Our target is a ricin B lectin domain-containing protein from Hymenochaetaceae.

Target sequence: MAPTALRPNALNFTQLASLAANAVVPSAGKTFALHNLAFDHVLDNAGGQTFDGNEILAWSLNVPATQNQQWTYLDYPSTEGDTVFTLQVLSTEDSAATKQGRGGYLRIDPTTNLLVHGGQPLAWKLIEAAPNIFKMSPFDDVFSGNGALVATDRNSAILSPTINQVALENDVNELAQFWTFGAL

Starting minibinder: MSRRERARRARLLAFLEERRSELEEFIRNNRGSPDYKRVVAMHLFLLVLQIMVAAGEDDPELEEFVEEAAREDFEDRDMLDRIRSILRQ

Backbone model:
């Protein structure tokens, strides 16, 4: 079955239906892969590195799944009564050195708007696009600009030296901005 | 894009939104249904098509996606036929 578009890594209808049928609402303390709905990618902490600023990629799910593609959903304290969260990646690197089997958090490089790994938590909120299908937006006022900025799989294969980047972009309600939480 | 073509797309978007709302209600309330996976697939088809139309995808791309769903054992033939009818207007 040929895909409906000539875009690299695009999901076909059968793959999309499978992802959506298996998607869950995340719960605190549980670990998930985060699947993009436009492309056959998950959030991936590049190379499993645990330094501040390490790239977060949109990358195919490894077989078998590796810890750098596994994210723990954690409640984040909020003074506004809102429920917000952090995502903490598992680590395959010396876990004892990086917090007893845990990596750092999903963050944003504010100069580039690229998603990166970092040692300090960053609060996120879920925006429901459809049942069990979410967009992710930072809860921090610094990123609240002229509208919601949401995590977006760029899937740029043509002229970008940073192919497979995930970045904050204006919410235009496109599939590259839609994510599902999948059990591993 | 012509005025006729814009009007046709608006009718398609309205149809898709109405059908999606019905399926979303089912999905929220019927996780344990034996029909759940089928309805999720139907809903996802409509969601993706709606996004493609809103993004201005051309008619050959829309038609190709509809025919992909038809080839993948999509169980609601009446829905596909209604969508085909609107696309041909």
């Amino acid at each position: 079955m040929a895909p409906t578009a000539l875009r690299p890594n695009a999901l076909n209808f059968t793959q999309l239906a499978s992802l959506a049928a298996n998607a869950v609402v995340p719960s605190a303390g549980k670990t998930f892969a985060l699947h993009n709905l436009a492309f056959d990618h998950v959030l991936d902490n590049a190379g499993g590195q645990t330094f501040d600023g390490n790239e977060i990629l949109a990358w195919s799910l490894n077989v078998p799944a590796t810890q750098n593609q596994q994210w723990t959903y954690l409640d984040y304290p909020s003074t506004e009564g809102d429920t917000v969260f952090t995502l903490q990646v598992l680590s395959t690197e010396d876990s004892a050195a990086t917090k007893q089997g845990r990596g750092g958090y999903l963050r944003i490089d504010p100069t580039t708007n690229l998603l990166v790994h970092g040692g300090q938590p960053l609060a996120w909120k879920l925006i429901e696009a459809a049942p069990n299908i979410f967009k992710m937006s930072p809860f921090d006022d610094v990123f609240s600009g002229n509208g919601a900025l949401v995590a977006t799989d760029r899937n740029s294969a043509i002229l970008s030296p940073t192919i497979n980047q995930v970045a904050l972009e204006n919410d235009v309600n496109e599939l590259a901005q839609f994510w599902t939480f999948g059990a591993l | 894009m012509s005025r006729r073509e814009r009007a046709r797309r608006a009718r398609l978007l309205a149809f898709l939104e109405e059908r999606r709302s019905e399926l979303e209600e089912f999905i929220r309330n019927n996780r344990g249904s034996p029909d759940y996976k089928r309805v999720v697939a139907m809903h996802l088809f409509l969601l993706v098509l709606q996004i493609m139309v809103a993004a201005g995808e051309d008619d050959p791309e829309l038609e190709e996606f509809v025919e992909e769903a038809a080839r993948e054992d999509f169980e609601d033939r009446d829905m596909l036929d209604r969508i085909r009818s609107i696309l041909r207007q």

All structures and binding outcomes here are computational predictions, and none has been measured in an experiment.

We begin with two binder mutations, Arg20Gln and Leu44Phe. Arg20, in helix 1, grazes target Ala129 and Ala130, while Leu44, in helix 2, rests on target Leu16, Ala17 and Ala20. The mutant is predicted to bind about as well as the starting design, which remains our template. Phe44 reaches target Leu19, Ala20, Ala23, Leu37, Ile133 and Thr180, while Gln20 makes no lasting contact. A wider footprint need not bring a gain.

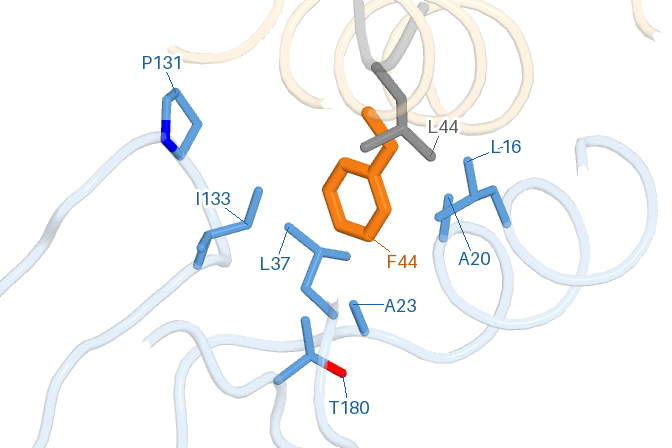
Leu44Phe, old side chain gray and new orange, with target residues including Ala20, Leu37 and Ile133 in blue. These views use one predicted model apiece and draw its polar contacts as dashes; a bond that most other predictions lack is treated as absent in the text.

The next candidate is Glu64Asp, in helix 3, where the glutamate brushes target Pro3. It appears to leave predicted binding unaffected, so the template stays. The shorter aspartate loses that contact, which probably contributes little.

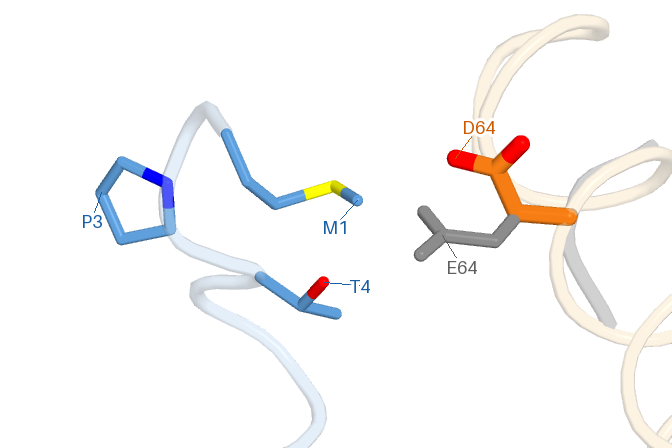
Glu64Asp near target Met1, Pro3 and Thr4.

His43Val replaces a helix 2 histidine that lightly touches target Ala130 and Pro131. Following this mutation, the target is expected to be bound worse than by the template. Valine grazes only Ala130, though binder Leu47 gains target Phe178. Such faint contacts do not readily explain the loss.

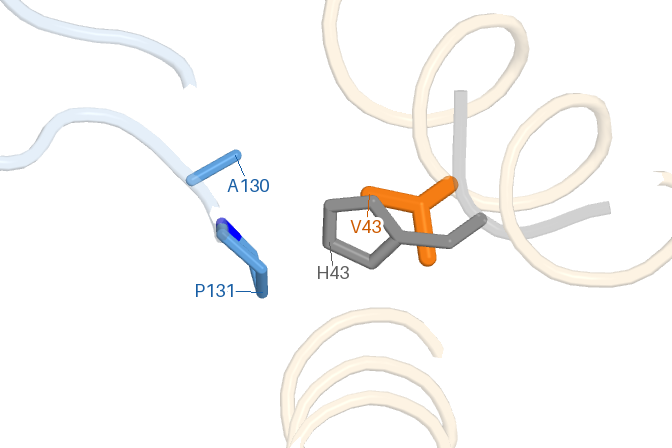
His43Val beside target Ala130 and Pro131.

Now we pair Leu47Gln with Phe74Val. Leu47, in helix 2, skims target Ala130, Ile133 and Phe178, and the loop residue Phe74 lies against target Phe13. The modeled complex is far less stable. Gln47 meets target Ile133, Val74 lets go, and the binder shifts, separating its Glu24 from target Pro131. A polar amide among hydrophobic residues could be costly, as could the missing aromatic ring.

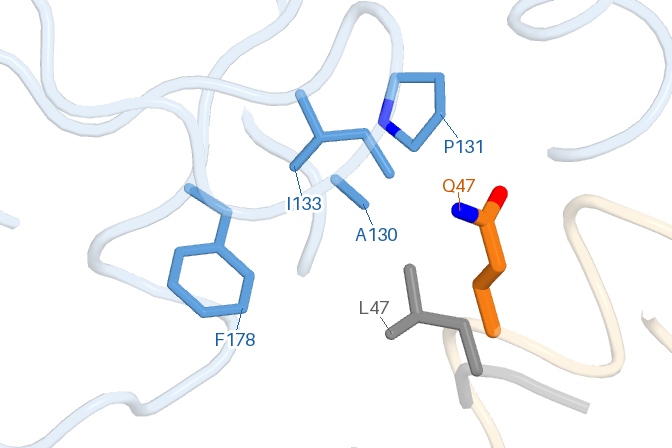
Leu47Gln with target Ala130, Ile133 and Phe178.

Consider Ile27Thr with Glu72Gln. Ile27, in helix 1, sits against target Pro131, while the loop residue Glu72 contacts target Phe13 and hydrogen-bonds to Thr14. This mutant is expected to bind less avidly than the template. Both new residues keep those contacts. Added polarity beside the proline or the lost charge might matter, but we cannot separate them.

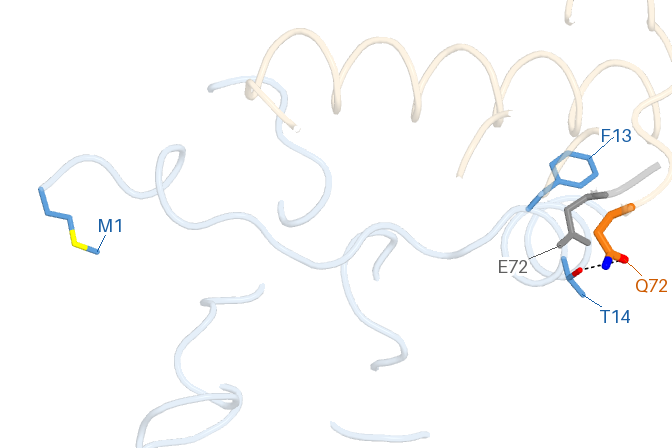
Glu72Gln with target Met1, Phe13 and Thr14.

Glu24Met changes another helix 1 residue that leans on target Pro131. In the model, it impairs binding severely. Methionine still reaches the proline, but the binder moves and its His43 settles against target Ala130. The glutamate may help set the binder's orientation, though the contacts do not show how.

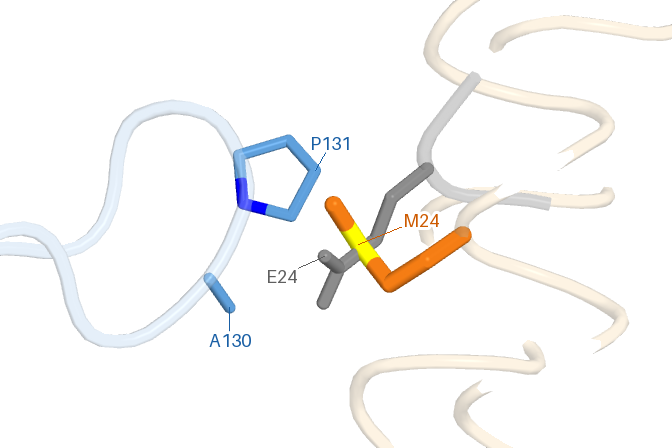
Glu24Met beside target Ala130 and Pro131.

Glu75Ile alters a loop residue with no persistent target contact. Following this mutation, the target is predicted to be bound better, and the candidate becomes our template. Ile75 has no stable contact here either, while binder Leu44 trades target Ala20 for Phe13. The benefit may be indirect, perhaps through how the loop settles.

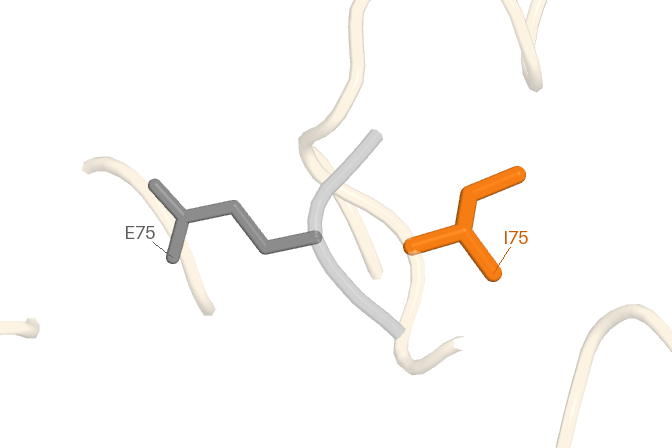
Glu75Ile, with the old binder laid onto the new pose and no target residue close enough to draw.

On that template we try Arg28Phe with Glu57Ile. Arg28, in helix 1, forms a salt bridge with target Glu128 and lies against Pro131, whereas Glu57 sits in a loop without a target partner. The computed complex is much less stable. Neither new residue engages the target, and binder Arg31 loses its hydrogen bond to the backbone of target Ala23. The broken salt bridge is the likeliest cause, although Glu57Ile may contribute.

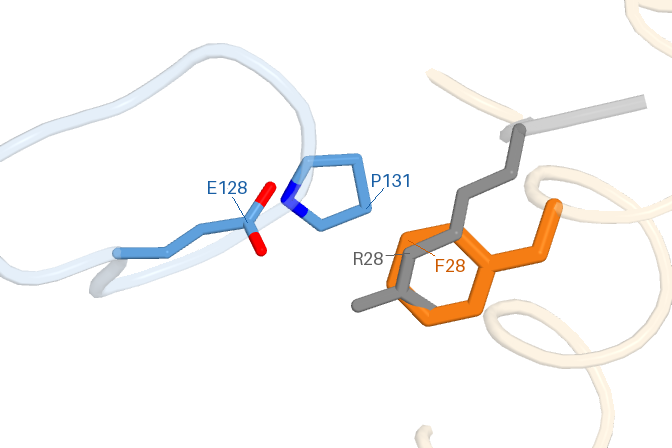
Arg28Phe with target Glu128 and Pro131.

Met52Phe changes a helix 2 residue with no regular hold on the target. The mutant is predicted to bind much as the template does, and is not kept. The ring reaches target Arg7, Pro8 and Leu11, but this extra contact seems to offer little net benefit.

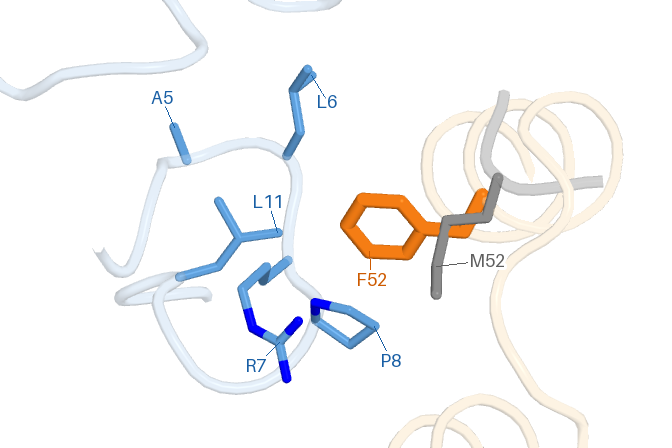
Met52Phe near target Arg7, Pro8 and Leu11.

With Leu44Val we return to a leucine that now touches target Phe13, Leu16 and Ala17. The mutation appears to enhance modeled binding, and we carry it forward. Valine keeps Phe13 and Leu16. Since phenylalanine here brings no gain in its paired candidate, a compact hydrophobic side chain may seat more comfortably against this target helix.

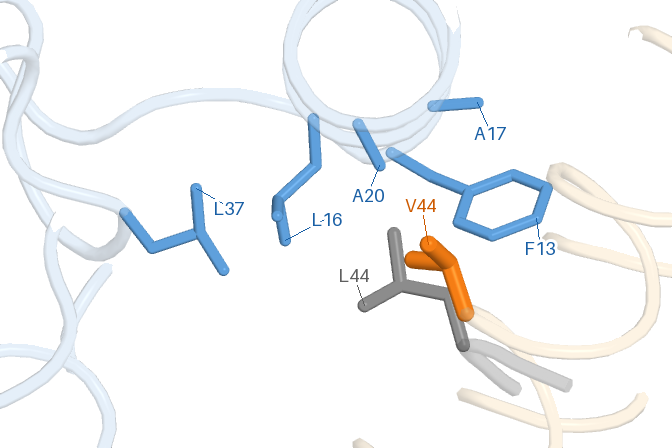
Leu44Val among target Phe13, Leu16, Ala17 and Ala20.

Next come Leu47Phe and Glu72Thr. In this template, Leu47 rests on target Phe178 and Glu72 only brushes target Thr14. Following both mutations, the target is expected to be bound better, so both join the template. Phe47 spans target Leu37, Ala129, Ala130, Ile133 and Phe178, and Thr72 meets target Phe13. Helix 2 also gains contacts with target Leu16, Ala17 and Ala20. Better nonpolar packing at either site could explain the result.

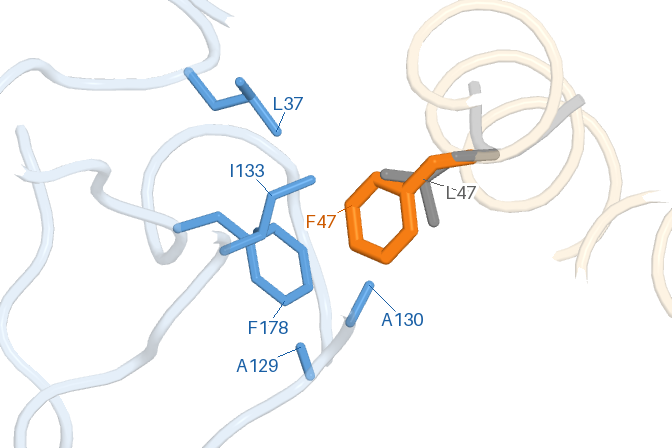
Leu47Phe with target Leu37, Ala129, Ala130, Ile133 and Phe178.

Arg20His with Phe47Val changes the arginine grazing target Ala129 and Ala130, and the ring covering that hydrophobic patch. This mutant is predicted to bind less avidly than the template. His20 makes no lasting contact, Val47 only skims target Ala130 and Phe178, and the recent helix 2 gains disappear. Valine is probably too short, though His20 may share the blame.

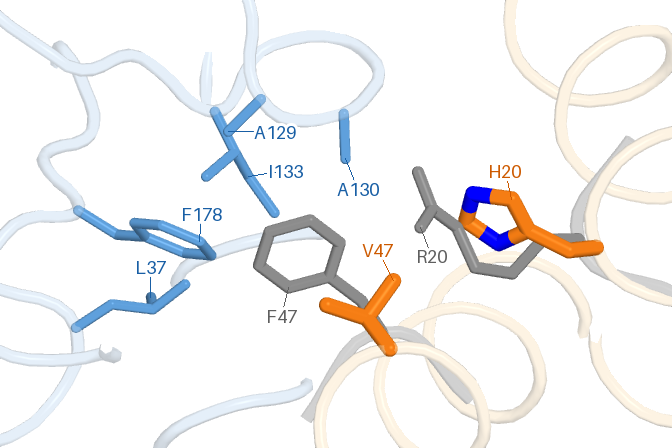
Phe47Val and Arg20His with target Leu37, Ala130, Ile133 and Phe178.

Val40Tyr and Phe45Ile both fall in helix 2, where Val40 lies on target Ala20 and Ala21, and Phe45 on target Phe13. Together they appear to impair predicted binding greatly. Tyr40 reaches target Ala20, Ala23, Pro131 and Asn132, hydrogen-bonding to the proline's backbone, and Ile45 touches target Phe13 and Leu16. But binder Tyr36 loses its hydrogen bond to target Asn132, and binder Arg28 and Lys37 lose packing. Tyrosine may crowd its neighbors, or the ring at 45 may be missed.

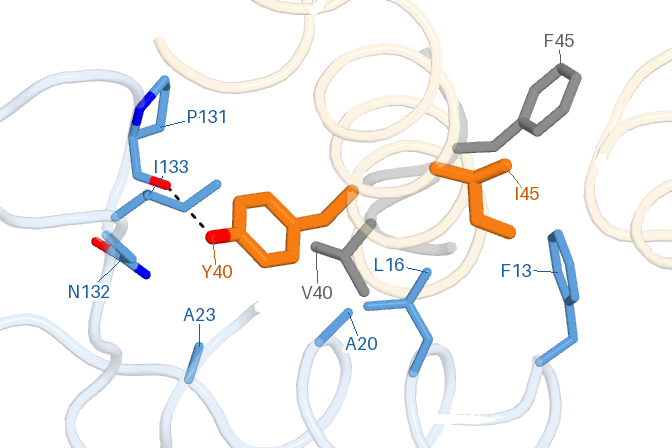
Val40Tyr and Phe45Ile with target Phe13, Ala20, Pro131 and Asn132.

Phe47Leu restores leucine where the ring spans the patch around target Ile133 and Phe178. The target is predicted to be bound about as well as by the template, so Phe47 stays. Leucine holds only Phe178, yet apparently suffices. This suggests that Glu72Thr contributes to the earlier paired gain, despite the ring's broader contacts.

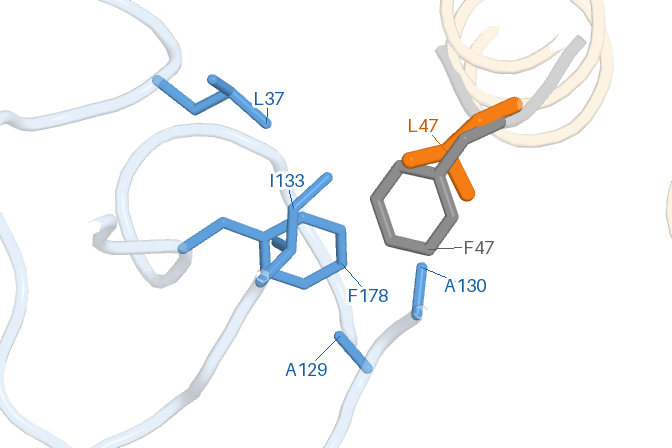
Phe47Leu with target Leu37, Ile133 and Phe178.

Glu61Asp shortens a helix 3 residue resting on target Pro3. The modeled complex is about equally stable, and the template stands. Aspartate just brushes target Met1 and Ala2, so the exact contact with this chain end seems unimportant.

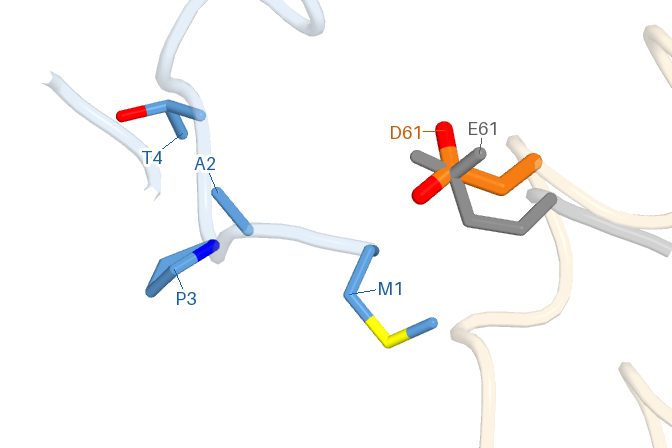
Glu61Asp near target Met1, Ala2 and Pro3.

Glu64Lys reverses the charge of the residue grazing target Pro3. The mutant is expected to bind much as the template does, so we keep glutamate. Lysine, like aspartate before it, finds no steady partner, suggesting that charge matters little here.

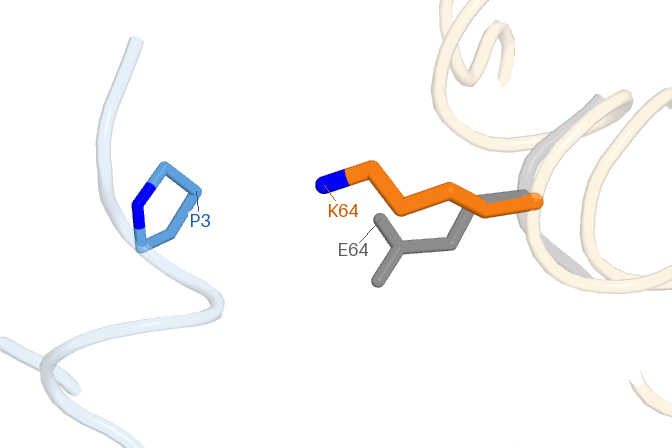
Glu64Lys near target Pro3.

Phe65Trp enlarges a helix 3 ring lying against target Phe13 and Leu16. It appears to leave computed binding unaffected, and is not carried forward. Tryptophan keeps both partners, while binder Val40, Ala41 and Val48 each lose a contact. The site seems to accept either ring.

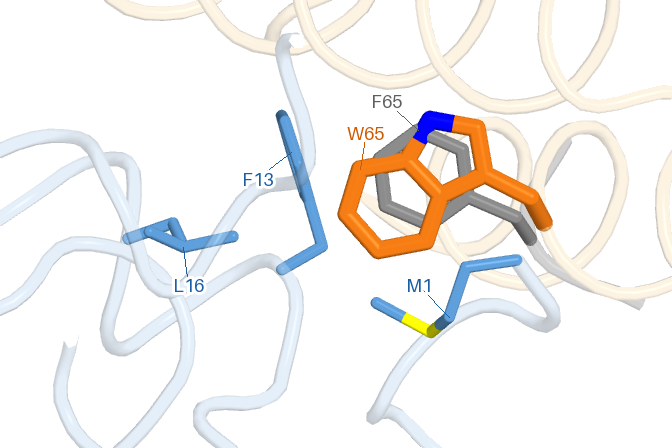
Phe65Trp with target Met1, Phe13 and Leu16.

The best design overall carries Leu44Val, Leu47Phe, Glu72Thr and Glu75Ile, and is predicted to bind far better than the start, with a confidently modeled interface.

Final sequence: MSRRERARRARLLAFLEERRSELEEFIRNNRGSPDYKRVVAMHVFLFVLQIMVAAGEDDPELEEFVEEAARTDFIDRDMLDRIRSILRQ

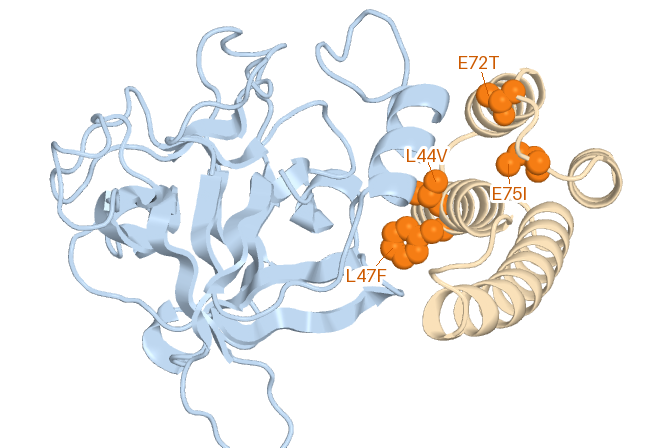
The final complex, target pale blue and binder pale orange, with side chains that differ from the start as orange spheres.

So what does this target want? The predictions favor a hydrophobic face on binder helix 2. That means compact valines at 40 and 44 against the target helix bearing Leu16 and Ala20, phenylalanine or leucine at 47 toward target Phe178, and Val48 and Ile51 against target Leu175. Target Phe13 is surrounded by binder Phe45, Phe65, Ala69, Thr72, Phe74 and, in the final model, Ile75, while binder Glu68 hydrogen-bonds to its backbone. Around target Glu128 to Asn132, the predictions favor keeping binder Glu24, Ile27 and His43, along with the Arg28 salt bridge and the Tyr36 hydrogen bond.

They disfavor methionine at binder position 24 and valine at 43. Less certainly, because the mutations come in pairs, they argue against a short or polar residue at 47, bulk at 40, and removing the rings at 45 and 74. The changes tried at 52, 61 and 64, toward the target's N-terminus, make little predicted difference.